# Antibody variants at the surface of archaeal NusA

The target is the probable transcription termination protein NusA from Thermoplasma acidophilum, and the sequence used may represent one domain of it.

Target sequence: MEMNEITVDNETMAHIAIFEKIARIELMECVENEDMILFVVGEHKMAEMFRKNKEVISQLKEKINKHILVAEVSRDLLTFVRNIFFRYGVNEIQISWKNNRTDIVVGVKPEEIGKVIGKEGKNIKLFKDAVSRYFNVNSISVKQ

The site centres on a helix near the target's N-terminus, together with its flanking loops, a short strand and the end of a C-terminal helix. The binder is an antibody Fv made of a heavy and a light variable domain.

Starting design: VH: QVQLQESGPGLVKPSETLSLTCTVSGFLVKRRSWHWVRQAPGKGLEWLGVITPEGRKYYNTPFTSRLTISVDTSKNQFSLKLSSVTAADTAVYYCARKNLVSLDHWGQGTLVTVSS VL: EIVLTQSPDFQSVTPKEKVTITCRASQSVLLFLHWYQQKPDQSPKLLIKHADFLASGIPSRFSGSGSGTDFTLTINSLEAEDAATYYCQQNYGSKSTFGQGTKLEIK

Computed backbone of the complex, before any changes:
Amino acid sequence: MEMNEITVDNETMAHIAIFEKIARIELMECVENEDMILFVVGEHKMAEMFRKNKEVISQLKEKINKHILVAEVSRDLLTFVRNIFFRYGVNEIQISWKNNRTDIVVGVKPEEIGKVIGKEGKNIKLFKDAVSRYFNVNSISVKQ
Amino acid sequence: QVQLQESGPGLVKPSETLSLTCTVSGFLVKRRSWHWVRQAPGKGLEWLGVITPEGRKYYNTPFTSRLTISVDTSKNQFSLKLSSVTAADTAVYYCARKNLVSLDHWGQGTLVTVSS
Amino acid sequence: EIVLTQSPDFQSVTPKEKVTITCRASQSVLLFLHWYQQKPDQSPKLLIKHADFLASGIPSRFSGSGSGTDFTLTINSLEAEDAATYYCQQNYGSKSTFGQGTKLEIK
């Protein structure tokens, strides 16, 4: 059975429009599931966004009924992963390269592990999808 | 700097298959949806179809039986095949990137003429 | 199929005047309506996305408005370089459509 692409595409496009109007910057990426939405902004755009509107996150929360993350892109994989997991108290990132495959293990606060993984792994899959749009990544997992 | 460039034969015989490739530089093809749009001489833009990052394909209704869009991530390219062409398929063919909501980058376009 | 009908089909205009182009959708497309400019022998260029957000690098004399079925592109002080054909595009669903185009020429 095919998903209704119109509904999924339209929801994400509406969230992008909300973000760009509130933040007054263009997004680089937007990845979401039923509970969570990750907005990726360009290099140095986090600072610009907050200079233009200090209430960006609270205003987004009023309009979007999901857990909202905003992360700045980086040309450095380690930095991009740290930016994504920052609010979960990331304290360790291990990157390994094996047979042209990149595997990432992140260490976060113990109480955040369940939130980072999500039900049936839906949140960790979202984070991998976001990173995979910029880097060739085989897996992202959480150190337990 | 994202760049898109169409390539392929400029002349195709009736009943044969029109085949075009869009080469993408400065951007990974797997990150976005990619569109084909054509424009018959002196006419407006006609949307042909799209391929999404997930590999889903959506075609304009008149073309569903003749059109195939595909992606080759190893070459950072996507392609168009239009079978059983007639003179009505003579047009400039554009490839384009959907950047989240809209078509923000277009190739230069390539004229394909269908003639004996 | 969602049909987009632009008005007018053609307009000859004087520099520095205000120009308004309309696009009407056969059903609501919410805010998923975009505007493109195409100069002769060139590829289309994005002007406005999701009805009213000006694309990067586009002069501020261009603006857009509307939602649902009725949309407007405005050029507030026409310049000679704005002679082109203008298209609206909807992507409310997985299948997109373009309006028939509006050609602007300079008097």
């Amino acid at each position: 059975m095919e998903m209704n692409e119109i509904t999924v595409d339209n929801e994400t496009m509406a969230h992008i429009a909300i973000f760009e109007k509130i933040a007054r910057i263009e997004l680089m990426e937007c990845v979401e599931n039923e509970d969570m939405i990750l907005f990726v902004v360009g290099e140095h755009k986090m600072a610009e966004m907050f200079r233009k509107n200090k209430e960006v996150i609270s205003q987004l929360k009023e309009k979007i009924n999901k857990h909202i993350l905003v992360a700045e892109v980086s040309r450095d994989l380690l930095t991009f992963v740290r930016n994504i997991f920052f609010r979960y108290g990331v304290n360790e990132i291990q990157i390994s390269w094996k047979n042209n495959r990149t595997d990432i293990v992140v260490g976060v606060k113990p109480e955040e592990i369940g939130k980072v993984i999500g039900k049936e792994g839906k949140n960790i899959k979202l984070f991998k999808d976001a990173v995979s749009r910029y880097f060739n990544v085989n897996s992202i997992s959480v150190k337990q | 700097q994202v760049q898109l460039q169409e390539s392929g034969p400029g002349l195709v015989k009736p009943s044969e298959t029109l085949s075009l490739t869009c080469t993408v530089s400065g951007f990974l093809v797997k990150r976005r949806s990619w569109h084909w749009v054509r424009q018959a001489p002196g006419k407006g833009l006609e949307w042909l179809g799209v391929i999404t990052p997930e590999g889903r394909k959506y075609y304009n209704t008149p073309f569903t039986s003749r059109l195939t869009i595909s992606v080759d991530t190893s070459k950072n390219q996507f392609s168009l095949k239009l079978s059983s062409v007639t003179a009505a398929d003579t047009a400039v063919y554009y490839c384009a990137r959907k950047n989240l909501v809209s078509l923000d980058h277009w190739g230069q376009g390539t004229l394909v003429t269908v003639s004996s | 199929e969602i049909v987009l009908t632009q008005s007018p089909d053609f307009q000859s205009v004087t520099p520095k005047e205000k120009v308004t182009i309309t696009c009407r959708a056969s059903q609501s497309v919410l805010l998923f309506l975009h505007w493109y400019q195409q100069k002769p022998d060139q590829s289309p260029k994005l002007l406005i996305k999701h009805a009213d957000f000006l694309a990067s690098g586009i002069p501020s004399r261009f603006s857009g408005s509307g939602s649902g079925t009725d949309f407007t592109l405005t050029i507030n002080s026409l310049e000679a370089e704005d002679a082109a054909t203008y298209y609206c595009q909807q992507n409310y669903g997985s299948k997109s459509t373009f309006g028939q185009g509006t050609k602007l020429e300079i008097k």

None of these antibodies has been made or assayed, so all structures and binding effects are computed predictions. Numbering runs sequentially along each chain and follows no antibody scheme. Binder residues are marked heavy or light, and all others belong to the target. Each step applies one or two swaps to the parent, the best design at that point.

## The hydrophobic centre

Step 1 combines heavy L100Y with light F32L. Heavy Leu100, in the CDR-H3 loop, rests against target Ile16 and Leu27, while light Phe32, in CDR-L1, covers Asn10, Met13 and Ala14 on the helix. The variant is predicted to bind far worse than the parent. Heavy Tyr100 keeps Ile16 and forms hydrogen bonds to Glu29, Arg133 and the backbone of Cys30, but it leaves Leu27. Light Leu32 reaches only Met13. The new polar bonds probably fail to repay the lost nonpolar fit, although the cost cannot be assigned to either swap alone.

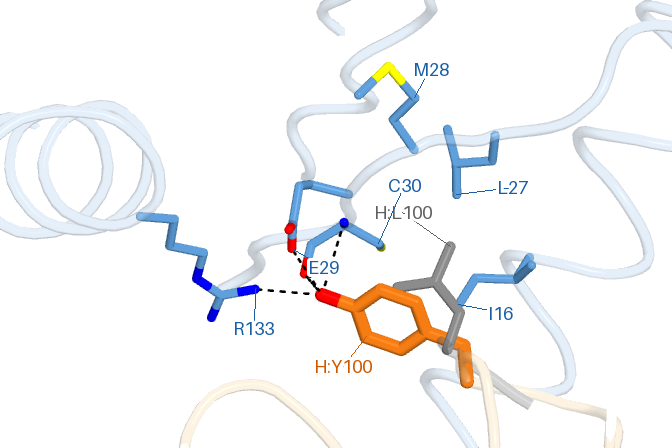
Heavy L100Y, with the old side chain in gray, the new one in orange, and target residues including Ile16, Leu27, Glu29 and Arg133 in blue. In every panel, a dashed line is a polar contact in that particular model; a bond that most other predictions lack is treated as absent in the text.

Step 2 makes the swap light N91L in CDR-L3, where the asparagine lies against target Met13. Predicted binding is about the same, and the parent stays. Light Leu91 only grazes Asn10 and Met13, and the backbone of light Tyr92 loses its hydrogen bond to Asn10, while heavy Glu54 picks up Met1 and Met3. Leucine might seem a natural partner for methionine, but here it appears to fit no more closely.

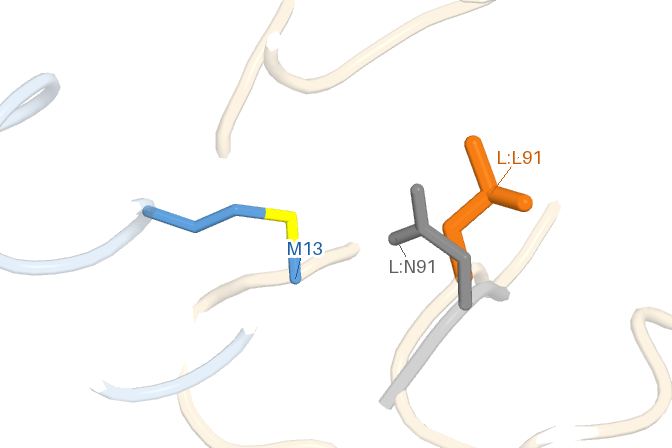
Light N91L beside target Met13.

## The light-chain loops along the helix and N-terminal segment

In step 3, light G93F puts a large side chain on a CDR-L3 glycine that has only marginal contact with target Asn10. This design is predicted to bind better and becomes the parent. Light Phe93 lies against Asn4 and Ile6, and the backbones of light Asn91, Tyr92 and Phe93 all form hydrogen bonds with Thr7, while the bond from light Tyr92 to Asn10 is lost. Replacing a flexible glycine may favor a loop shape that pairs with the target's N-terminal segment, so the gain need not come from the ring itself.

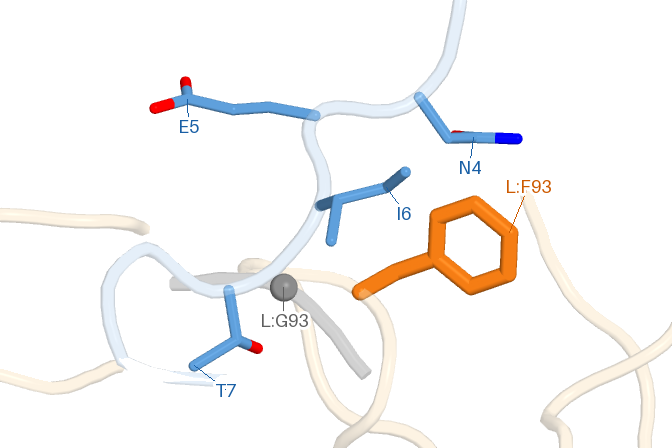
Light G93F with target Asn4, Glu5, Ile6 and Thr7.

Step 4, light F32W, enlarges the ring that covers target Asn10, Met13 and Ala14. The variant is predicted to bind about as well as the parent and is not kept. Light Trp32 retains Met13 and Ala14 and trades Asn10 for Ala17. This face of the helix seems able to accept either broad aromatic side chain, with no reward for the extra size.

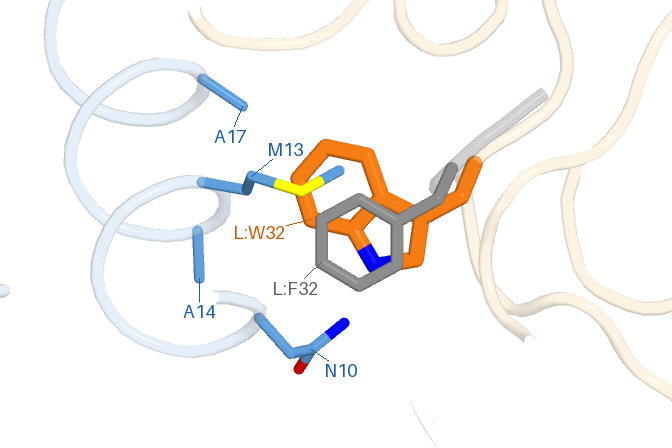
Light F32W with target Asn10, Met13, Ala14 and Ala17.

Light Leu31, the neighbouring residue, sits on target Ala17, and step 5 changes it by the swap L31E. The result is predicted to bind worse. Light Glu31 merely brushes Ala14, Ala17 and Lys21, and it forms no salt bridge with the lysine. The likely cost is that a charged group, which prefers water, replaces a nonpolar contact with the alanine's methyl group.

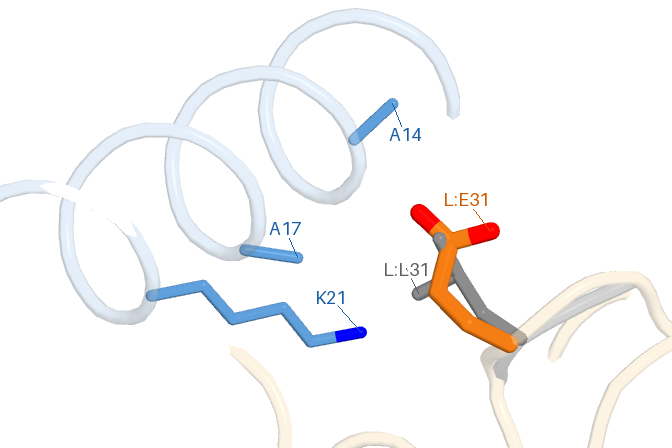
Light L31E near target Ala14, Ala17 and Lys21.

Step 6 applies light F93S to the residue that contacts target Asn4 and Ile6 and bonds to Thr7 through its backbone. Little changes in predicted binding, so the phenylalanine is retained. Light Ser93 gives up those contacts for a hydrogen bond to Asn4, and the backbone of light Tyr92 regains Asn10. That a small polar residue can stand in suggests the aromatic ring is dispensable.

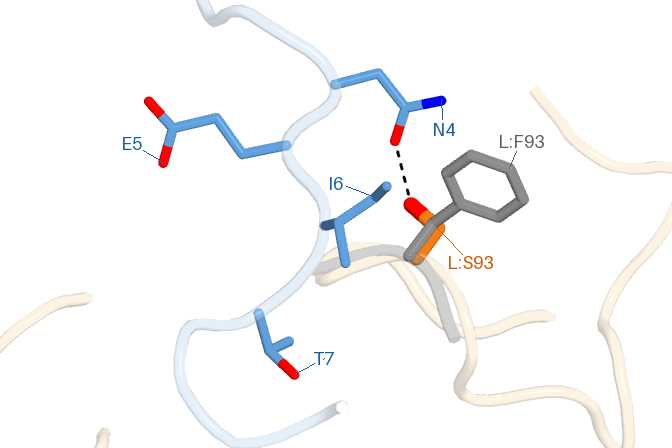
Light F93S with the target segment from Asn4 to Thr7.

Step 7 replaces the same phenylalanine, with its contacts to target Asn4, Ile6 and Thr7, through light F93L. The prediction is again level with the parent, which stays. Light Leu93 reproduces both the packing and the backbone hydrogen bond. With phenylalanine, serine and leucine faring alike, the simplest inference is that this position benefits from being less flexible than glycine.

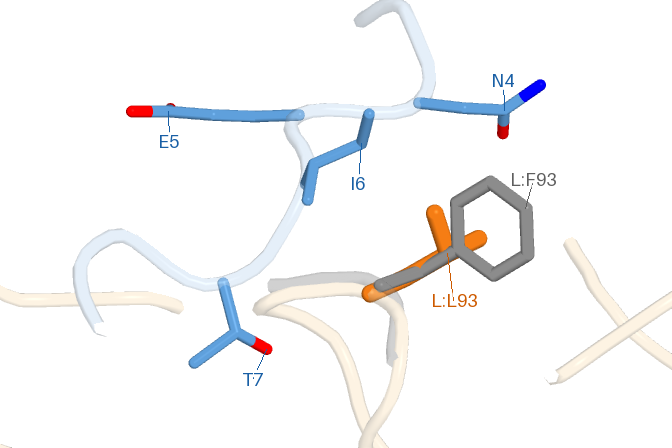
Light F93L with target Asn4, Glu5, Ile6 and Thr7.

## CDR-H2 and the two CDR3 loops

Step 8 is heavy Y58S in CDR-H2, where the tyrosine leans on target Glu5 and forms a hydrogen bond with it. This variant is predicted to bind worse. Heavy Ser58 has no stable contact with the target, and heavy Arg31 and heavy Leu100 both lose Glu29. The large ring may help to seat the antibody beside the N-terminal segment in a way that serine cannot.

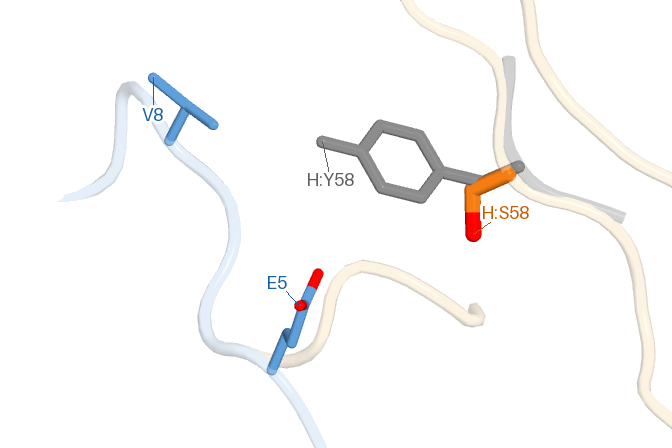
Heavy Y58S near target Glu5 and Val8.

Step 9 pairs heavy L100T with light Y92S. In the parent, heavy Leu100 touches target Ile16, Leu27 and Glu29, and light Tyr92 lies on Ile6 while its backbone bonds to Thr7. Predicted binding is far worse. Heavy Thr100 reaches only Ile16, and light Ser92 loses Ile6 and Thr7, leaving a backbone hydrogen bond to Asn10. Shrinking both side chains probably strips nonpolar contact from two parts of the site at once, and their separate shares are unknown.

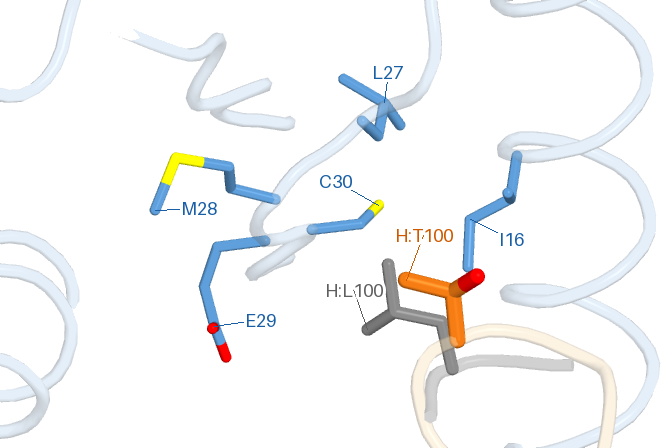
Heavy L100T with target Ile16 and the stretch from Leu27 to Cys30.

Step 10 introduces heavy T52D and heavy K57T, at two CDR-H2 positions that have no lasting contact with the target. The design is predicted to bind slightly better, and both swaps pass into the new parent. Neither new residue engages the target steadily, so the contacts do not explain the gain. An effect on loop shape or overall charge is possible.

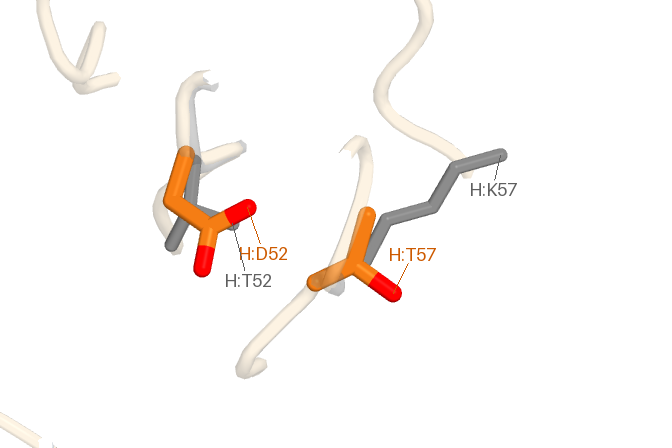
Heavy T52D and heavy K57T, with no target residue close enough to be drawn.

## Contacts around the edge of the site

Step 11 joins heavy R31H to heavy Y58A. Heavy Arg31, in CDR-H1, lies against target Arg133, and in this parent heavy Tyr58 only skims Glu5 and Val8. The pair leaves predicted binding about where it was and is not adopted. Heavy His31 keeps the contact with Arg133. Heavy Ala58, Val50 and Asp52 now meet target Ile6, but the salt bridge from heavy Lys98 to Asp9 and the bond from light Asn91 to Thr7 disappear. These gains and losses may roughly cancel.

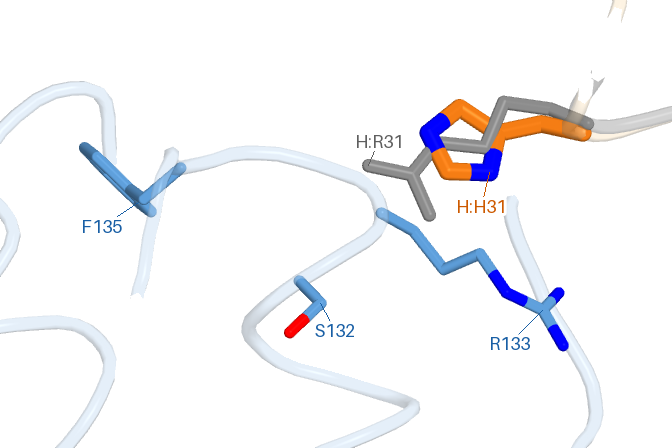
Heavy R31H with target Ser132, Arg133 and Phe135.

Step 12 brings in two tyrosines, light K49Y and light N91Y. Light Lys49, a framework residue, forms salt bridges with target Glu20 and Glu26, while light Asn91 touches Met13 and bonds to Thr7 through its backbone. The variant is predicted to bind far worse. Its placement on the target is too uncertain for new contacts to be described. Removing a positive charge from two glutamates and crowding the space near Met13 are both plausible causes, and this step cannot separate them.

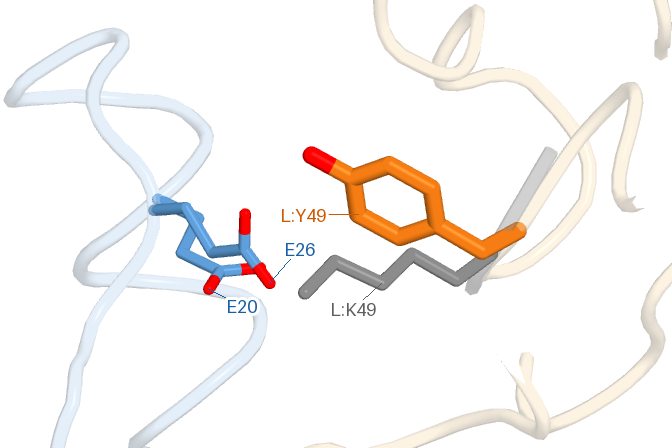
Light K49Y with target Glu20 and Glu26.

In step 13, light S94T adds a methyl group to a CDR-L3 serine that rests on target Glu5, bonds to its backbone and also bonds to Thr7. There is no clear change in predicted binding, and the serine stays. Light Thr94 preserves the interactions with Glu5 but loses the bond to Thr7. The hydroxyl and backbone that both residues share probably do most of the work.

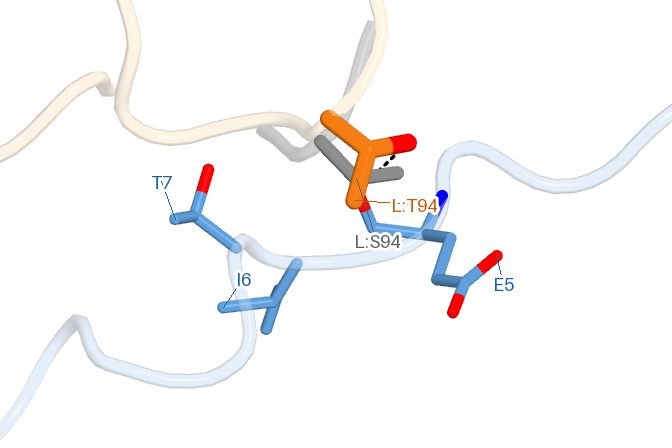
Light S94T with target Glu5, Ile6 and Thr7.

Step 14 makes heavy R31H on its own, at the arginine that lies against target Arg133. This design is predicted to bind slightly better and takes over as the parent. Heavy His31 holds the same contact, and nothing else shifts. A mostly neutral ring is likely an easier neighbour for arginine than a second positive charge. By comparison, heavy Y58A may have offset a small benefit in step 11.

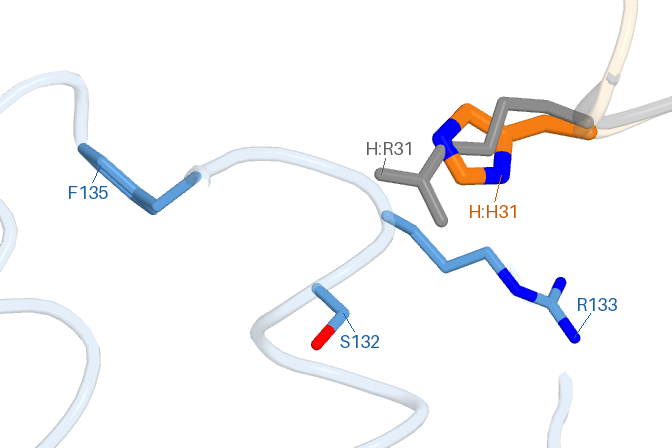
Heavy R31H beside target Ser132, Arg133 and Phe135.

Step 15, light Q27S, shortens a CDR-L1 glutamine that scarcely reaches target Asn4. The variant is predicted to bind much like the parent and is set aside. Light Ser27 makes no steady contact, and elsewhere light Asn91 loses Met13 and light Lys95 loses its salt bridge to Glu2. The glutamine appears to contribute little from this outlying position.

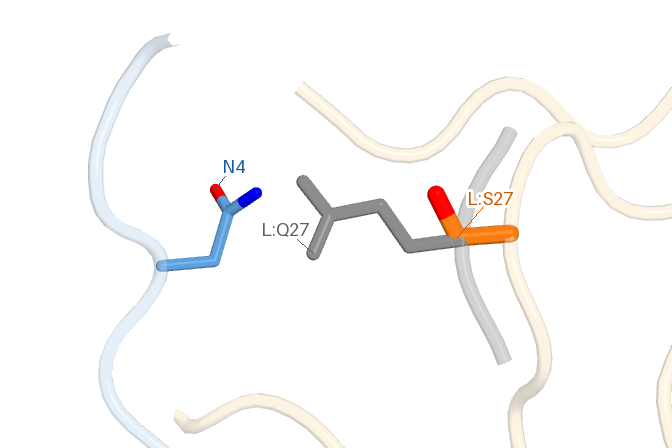
Light Q27S near target Asn4.

Step 16 repeats heavy Y58S in the current parent, where the tyrosine has only faint contact with target Glu5 and Val8. The swap is again predicted to make binding worse. Heavy Ser58, Val50 and Asp52 meet target Ile6, but heavy Lys98 loses Asp9, light Leu31 loses Ala17 and light Asn91 loses Thr7. The rearrangement resembles that seen with alanine, which suggests that the tyrosine matters more for positioning the N-terminal segment than for any bond of its own.

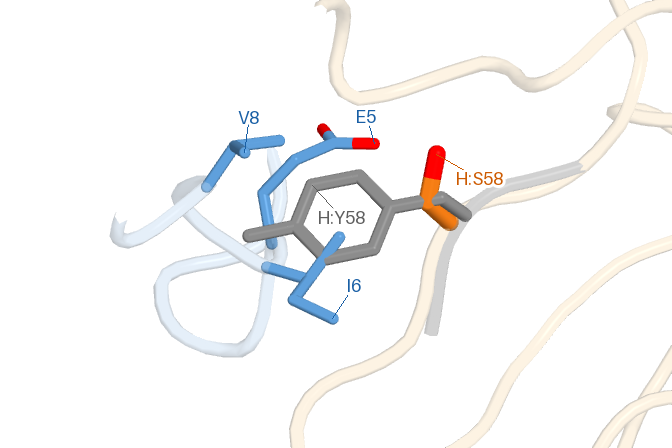
Heavy Y58S with target Glu5, Ile6 and Val8.

## The interface as a whole

The best design is the one from step 14, carrying light G93F and heavy R31H, T52D and K57T. It is predicted to bind far better than the starting design, and its interface is modelled with confidence.

Final design: VH: QVQLQESGPGLVKPSETLSLTCTVSGFLVKHRSWHWVRQAPGKGLEWLGVIDPEGRTYYNTPFTSRLTISVDTSKNQFSLKLSSVTAADTAVYYCARKNLVSLDHWGQGTLVTVSS VL: EIVLTQSPDFQSVTPKEKVTITCRASQSVLLFLHWYQQKPDQSPKLLIKHADFLASGIPSRFSGSGSGTDFTLTINSLEAEDAATYYCQQNYFSKSTFGQGTKLEIK

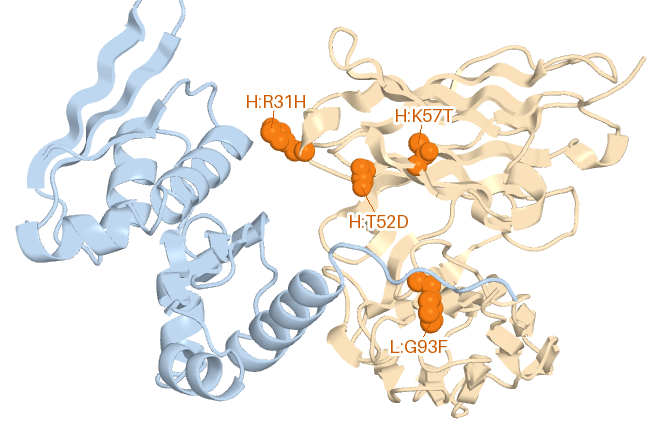
The final complex, with the target in pale blue, the binder in pale orange and the side chains that differ from the start as orange spheres.

The predictions favor a nonpolar centre over target Met13, Ala14, Ile16, Ala17 and Leu27. Heavy Leu100, heavy Val101 and light Leu31 supply aliphatic side chains, and light position 32 takes phenylalanine or tryptophan. Complementary charges surround this patch: light Lys49 meets Glu20 and Glu26, light Asp52 meets Lys21, heavy Arg32 meets Glu29 and heavy Lys98 meets Asp9, although no step isolates any of these pairs.

Along the target's N-terminal segment, the predictions favor backbone hydrogen bonds from CDR-L3 to Glu5 and Thr7. Light position 93 does well with phenylalanine, leucine or serine, light position 94 with a small hydroxyl side chain, and heavy position 58 with tyrosine. Beside target Arg133, histidine is slightly preferred to arginine at heavy position 31.

The predictions disfavor glycine at light 93, glutamate at light 31 and serine at heavy 58. The largest predicted losses come from paired swaps, at heavy Leu100 with light Phe32 or light Tyr92, and at light Lys49 with light Asn91. Keeping the nonpolar fit and its charged border therefore looks safer than trading them for extra hydrogen bonds.